Engineer: One arginine in the target, the probable chemoreceptor glutamine deamidase CheD, meets our minibinder's helix through charge, hydrogen bonding and packing at once.

Target: MIEFGKRATPQSAADAVRGDSGMASGMSAGAMATLAQSAASTHAYYDTTFSRRAMKVLPGEYSVTTEDLMLVTVLGSCVSACVRDKTLGIGGMNHFMLPSRNEGESILSPSMRYGTHAMEVLLNQLYKAGAKRERLEIKVFGGAAVLAGMSTLDVGERNGKFVLEFLRNEGLTVAAKDLFDVHPRKVYFVPSTGQIMVRKLRSQNSAAELDSEAQYASKLSKSITTKPASRLQLFT

Starting binder: SRRIRDRRYLHRNSRGRLKRYTLRIITPPGSEGDSPNWVFIFQNDDDDNDEDDDDEDTDLLIRVLEEVQREA

Predicted starting complex, target first:
């Protein structure tokens, strides 16, 4: 049995001990940046355009819902996996990027371990909610070459390729994608139906969201160099 | 298999400027004739960063989505 997700099992005892939704309030900014975080309930709002309850998912966050909730995120170079169980109509999305490093890419690299963590946390939360692997419908977005941040022109490509490779290694099919290019994307995902609306944006119209991604990238880079003892089960 | 098609729109915004938009529709495998799980990708093709109104673009997206769903 070959599973890319030997699942370092971020929901293992360590996650259970911390109470996933309650995130330890005493963690340093660096340690917080190394954990995928559940979107805060204060990001919930009613979207009058689509007449739906909605939840914003910010950089470094994920959200899983069993309700008729629309998940919304704005992507520059980061990526989002939008995942649902087609039978139960439950789903979730994440918003993440690979930390920047000068070292070559390997499965042991801190950047690859972080990306694997972001994907595994989302999937494991869906499985805990009752989702089944064979019923997943997966769509992926983001990975733009953001012109305002010219110093990392290949960052979006690296992020998008990672998500596609992770899913391929897990034997999970991508039902739809919109990756790369140069436009930020606002993604609206309705897990109960699987419907997705994407607005391609211009950088000027998304400056605050791009700044938020830049701050996330900075915190993530610092966290990798001082990474806490969080364990990825690289041998399993 | 997955199908992709594009629709194009011409719309005069509140500033009197004529703008072109593209709606890309992605139909995942096995979802023919029913629109619930489709992906709609909307782009202002003439957006030149002259402060076009995001609210107007969002409102136009809603109208074009309603049009597509009525035709299905």
């Amino acid at each position: 049995m070959i599973e890319f997700g030997k699942r370092a099992t971020p929901q293992s005892a360590a996650d259970a001990v911390r109470g996933d939704s309650g995130m330890a309030s005493g963690m340093s900014a660096g340690a917080m940046a190394t954990l995928a975080q559940s979107a805060a309930s204060t990001h919930a709002y009613y979207d009058t355009t689509f007449s739906r309850r909605a939840m914003k998912v910010l950089p470094g966050e994920y959200s899983v819902t069993t309700e008729d909730l629309m998940l919304v995120t704005v992507l520059g170079s980061c990526v989002s996996a939008c995942v649902r169980d087609k039978t139960l109509g439950i789903g979730g999305m994440n918003h993440f990027m690979l930390p920047s490093r000068n070292e070559g890419e390997s499965i042991l690299s801190p950047s690859m371990r972080y990306g694997t963590h972001a994907m595994e946390v989302l999937l494991n939360q869906l499985y805990k909610a009752g989702a089944k692997r064979e019923r997943l419908e997966i769509k992926v977005f983001g990975g733009a070459a953001v012109l305002a941040g010219m110093s990392t022109l290949d960052v979006g490509e690296r992020n998008g390729k990672f998500v596609l490779e992770f899913l391929r290694n897990e034997g999970l099919t991508v039902a739809a994608k919109d990756l790369f290019d140069v436009h930020p994307r606002k993604v609206y995902f309705v897990p109960s139906t699987g419907q997705i609306m994407v607005r391609k944006l211009r950088s000027q119209n998304s400056a605050a969201e791009l700044d938020s991604e830049a701050q996330y990238a900075s915190k993530l880079s610092k966290s990798i160099t001082t990474k806490p003892a969080s364990r990825l089960q690289l041998f399993t | 298999s997955r199908r992709i098609r594009d629709r194009r729109y011409l719309h005069r915004n509140s500033r009197g400027r004529l703008k072109r938009y593209t709606l890309r529709i992605i139909t995942p495998p096995g979802s023919e004739g029913d629109s619930p799980n489709w992906v709609f990708i909307f782009q202002n093709d003439d957006d030149d960063n002259d402060e076009d109104d995001d609210d107007e673009d969002t409102d136009l997206l809603i109208r074009v989505l309603e049009e597509v769903q009525r035709e299905a």

Analyst: That is R199, on a strand that pairs with the binder's third strand. All structures and binding effects here are computed, and would need experiments to confirm them.

Engineer: With the start as the baseline, what do the binder loop edits P36E/D52E do?

Analyst: P36 pairs backbones with target Q195, while D52 has no consistent partner. Predicted binding is stronger, making this the baseline. E36 keeps the pairing and rests against target T193. E52 forms a salt bridge with target R202 and a hydrogen bond with N205. Glutamate's extra reach may help, though neither edit is isolated.

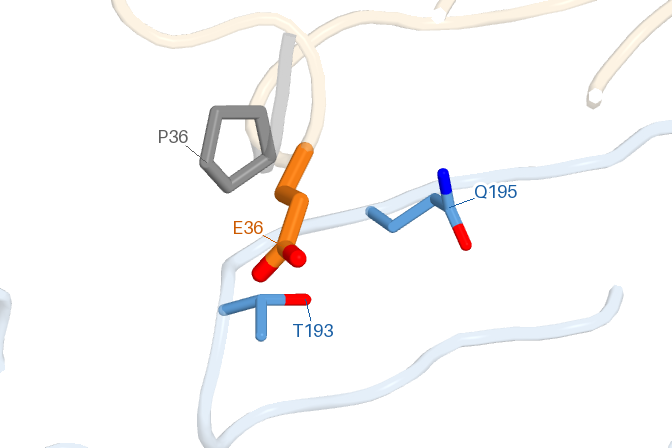
P36E beside target T193 and Q195, with the old side chain gray, the new orange and target residues blue. In every panel, a dashed line is a polar contact in that particular model; a bond that most other predictions lack is treated as absent in the text.

Engineer: What about F40Y/D54E?

Analyst: Strand residue F40 pairs backbones with target I196 and V198; helix residue D54 bridges to target R199. The modelled interaction holds level, and the baseline stays. Y40 adds contact with target Q195 and E54 reaches K186, but lost bonds to H183 and R202 may offset that.

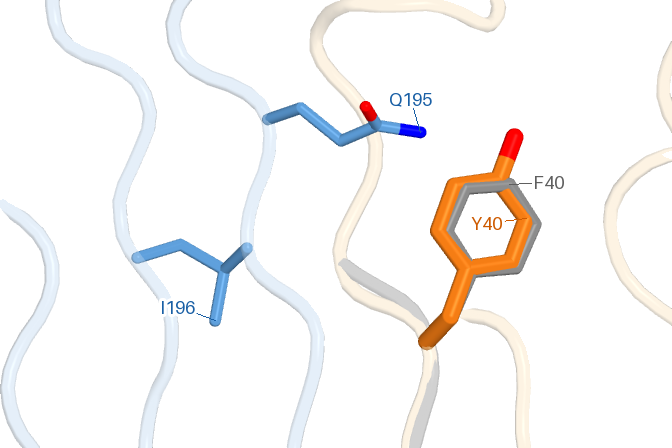
F40Y near target Q195 and I196.

Engineer: And the strand edits I26V/Q43F?

Analyst: I26 grazes target A176 and K177; Q43 hydrogen-bonds to target H183 and leans on K200. Predicted binding is slightly weaker, so both are dropped. F43 still meets K200 but cannot make that hydrogen bond, a possible cost alongside V26's reduced reach.

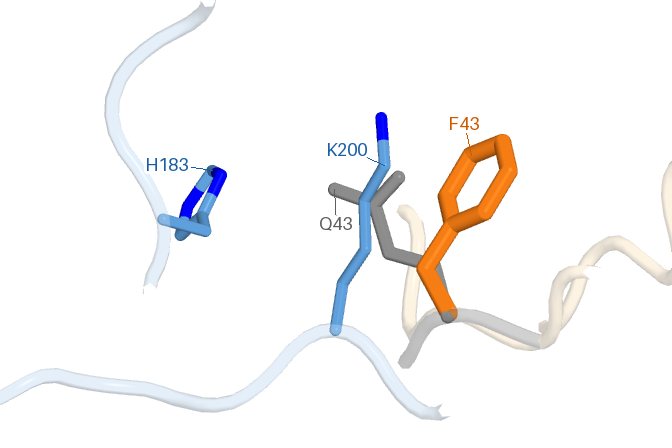
Q43F with target H183 and K200.

Engineer: How does F40Y/D54E/D57V/D59Q fare?

Analyst: Beyond the earlier pair, this changes helix residues D57, salt-bridged to target R199, and D59, which brushes T49. The computed effect is neutral, and nothing carries forward. E54 keeps its R199 bridge while V57 cannot, suggesting position 57's charge is dispensable.

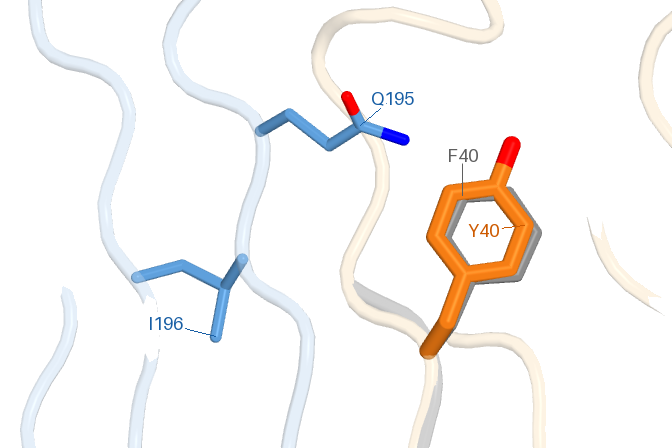
F40Y alongside target Q195 and I196.

Engineer: What happens with E36Y/D59Y?

Analyst: E36 contacts target T193 and Q195's backbone; D59 skims target T49. Predicted binding is about the same, leaving the baseline in place. Both tyrosines reproduce those contacts, so neither charge seems essential.

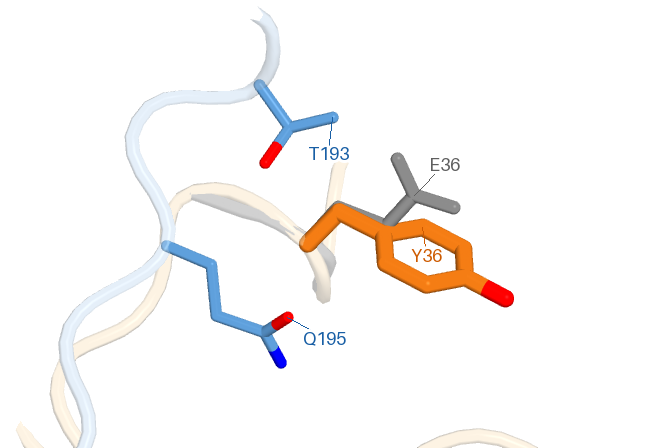
E36Y next to target T193 and Q195.

Engineer: And N37D/I41K/N49D/D59H?

Analyst: Loop residue N37 hydrogen-bonds to target E137 and K139, and strand residue I41 lies against D178, V198 and K200. N49 and D59 only graze the target. The set is computed to be strongly unfavorable and is discarded. No reliable bound arrangement emerges. D37 might repel target E137, or K41 might disrupt packing beside positive K200, but the cause is unresolved.

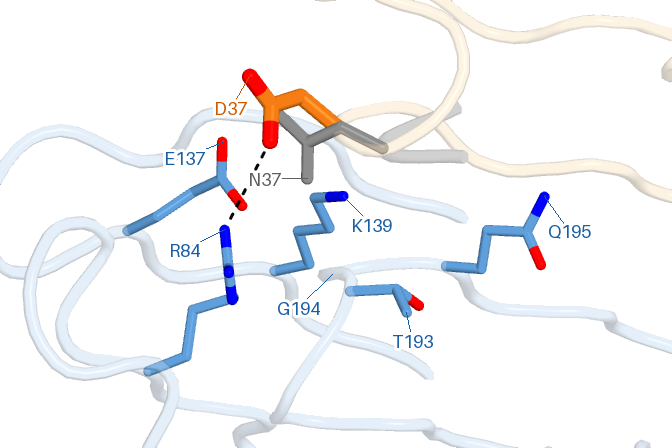
N37D amid target R84, E137, K139 and Q195.

Engineer: What about D54E/I62L in the helix?

Analyst: D54 pairs with target R199, and I62 nestles against T49 and F50. The modelled interaction hardly changes, so the baseline stands. E54 switches to target K186, while L62 keeps both neighbors, plausibly because it is similarly sized and hydrophobic.

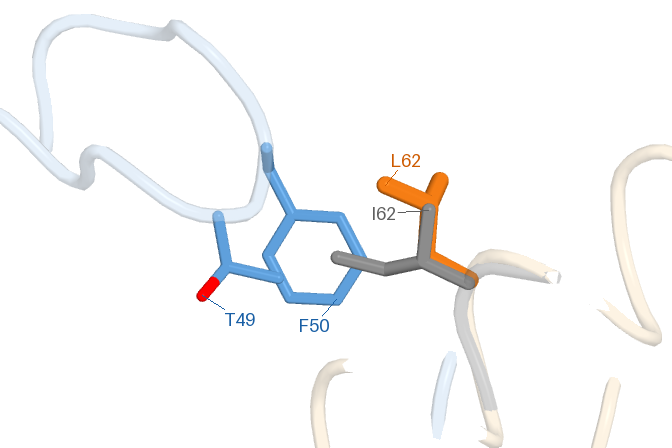
I62L beside target T49 and F50.

Engineer: And S14R/D46N in the loops?

Analyst: S14 has no lasting target contact; D46's backbone bonds to target R202. Predicted binding is essentially unchanged, and neither is kept. R14 remains unengaged, and N46 preserves a bond that needs no side-chain charge.

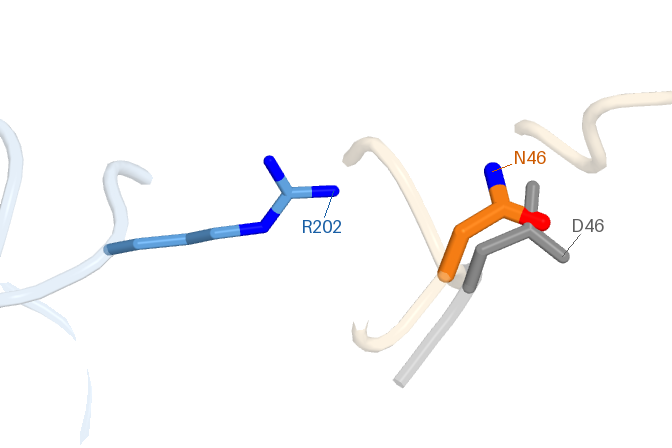
D46N near target R202.

Engineer: How does E36W/T58N compare?

Analyst: E36 meets target T193 and Q195. Helix residue T58 sits against target T49 and F50 and hydrogen-bonds to R199. The pair is predicted to destabilize the complex severely, so the baseline stays. The binder cannot be placed confidently. Since position 36 tolerates tyrosine, losing threonine's compact fit is a plausible cause, though tryptophan's bulk could contribute.

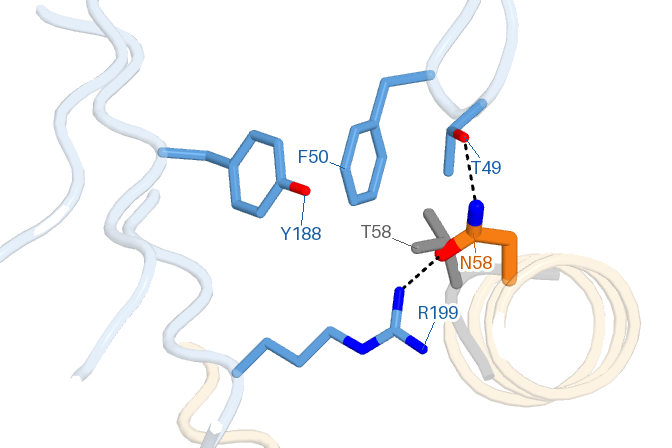
T58N among target T49, F50, Y188 and R199.

Engineer: What comes of R2P/F40Y/D50E/D55E?

Analyst: R2 skims target V174 through A176, F40 makes its strand pairing, loop residue D50's backbone bonds to target R202, and helix residue D55 lacks a regular partner. The modelled interaction gets slightly stronger, and this becomes the baseline. The backbone bonds persist, while P2 brushes target A175 and E55 brushes T49. These contacts do not explain the gain.

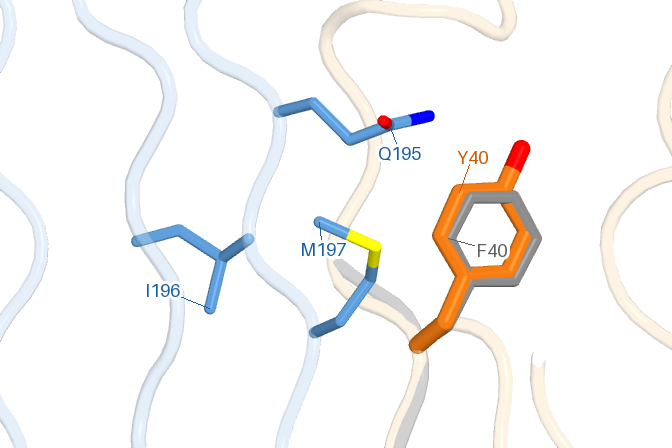
F40Y with target Q195, I196 and M197.

Engineer: And F42L/D57V?

Analyst: F42 pairs backbones with target V198 and K200; D57 bridges to R199. This trial is computed to be slightly favorable, so both edits join the baseline. L42 preserves the pairing, V57 rests against R199, and binder E52 moves its salt bridge from R202 to R199. The arginine may benefit from nonpolar packing while other acids satisfy its charge, although D57V also appears in a neutral trial.

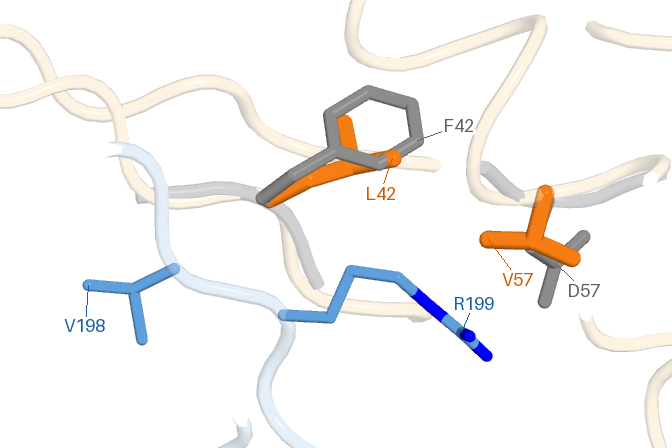
F42L/D57V beside target V198 and R199.

Engineer: What about P28Q/L42F/E55Y/T58Y?

Analyst: Loop residue P28 touches target A175, L42 pairs with the target strand, E55 grazes T49, and T58 contacts T49, F50 and R199. Predicted binding is much weaker, and the set is dropped. Y58 gains a hydrogen bond to target Y188 but loses F50 and the R199 hydrogen bond. Binder E36 also loses its contacts. The large ring may displace the binder, though the other edits cloud that inference.

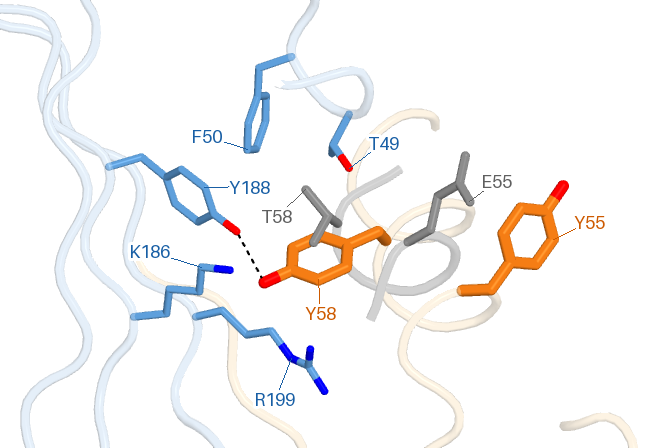
T58Y/E55Y with target T49, F50, K186, Y188 and R199.

Engineer: How does E50F/L65F do?

Analyst: E50's backbone bonds to target R202, and helix residue L65 touches M197. The computed result is roughly even, so the baseline remains. F50 lies against R202 instead, and F65 adds target Q195. Added packing may merely balance contacts lost.

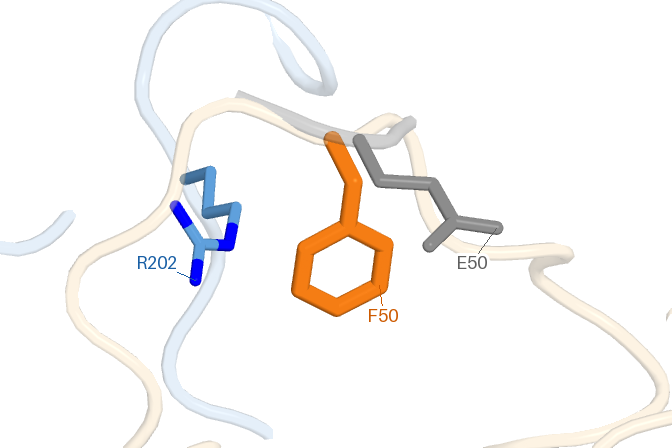
E50F next to target R202.

Engineer: And D46Q/D54E?

Analyst: D46 bonds through its backbone to target R202; D54 bridges to K186 and R199. Predicted binding stays level, and neither edit is retained. Q46 only skims R202, but E54 keeps both bridges, suggesting either acid serves there.

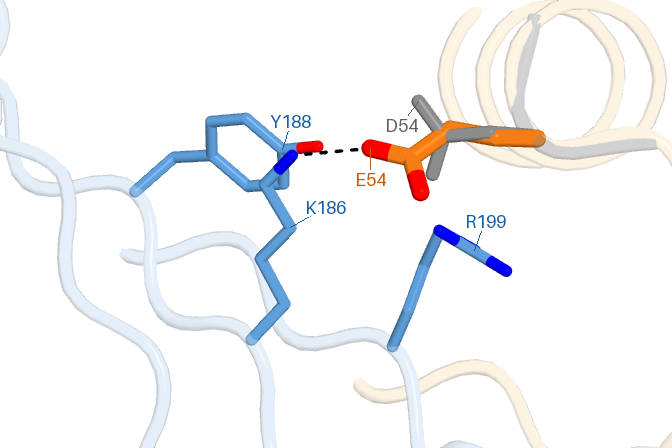
D54E near target K186, Y188 and R199.

Engineer: Which design comes out best overall?

Analyst: The one carrying R2P/P36E/F40Y/F42L/D50E/D52E/D55E/D57V. Its interface is confidently modelled, and predicted binding is far stronger than at the start.

Final binder: SPRIRDRRYLHRNSRGRLKRYTLRIITPPGSEGDSENWVYILQNDDDDNEEEDDEEVTDLLIRVLEEVQREA

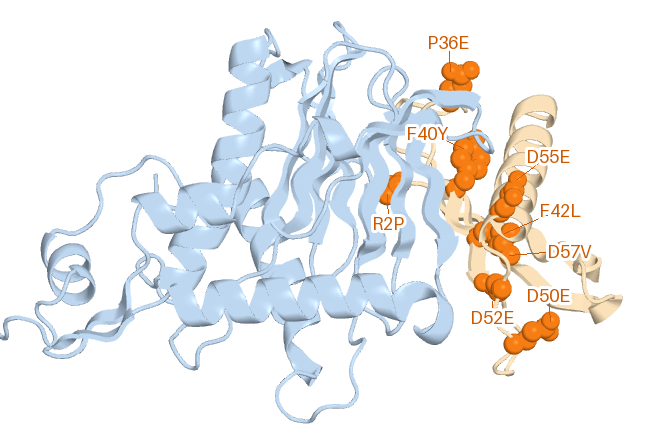
The final complex, with the target pale blue, the binder pale orange and side chains differing from the start as orange spheres.

Engineer: What does this target want from a binder?

Analyst: The predictions favor backbone pairing through binder positions 36, 38, 40 and 42, with some side-chain freedom at 36, 40 and 42. Between them, neutral, polar N37 bonds to target E137 and K139, while hydrophobic V39 and I41 cover F141, I196 and V198.

They also favor acids at binder positions 48, 52 and 54, facing target R202, R199 and K186. Along the helix, compact T58 and an aliphatic residue at 62 meet target T49 and F50, valine at 57 suits R199, and a hydrophobic residue at 65 covers M197.

Avoid charging 37 and 41 or enlarging 58, and prefer a hydrogen-bonding side chain at 43. Each of those cautions rests on combined edits, so the individual contributions remain uncertain.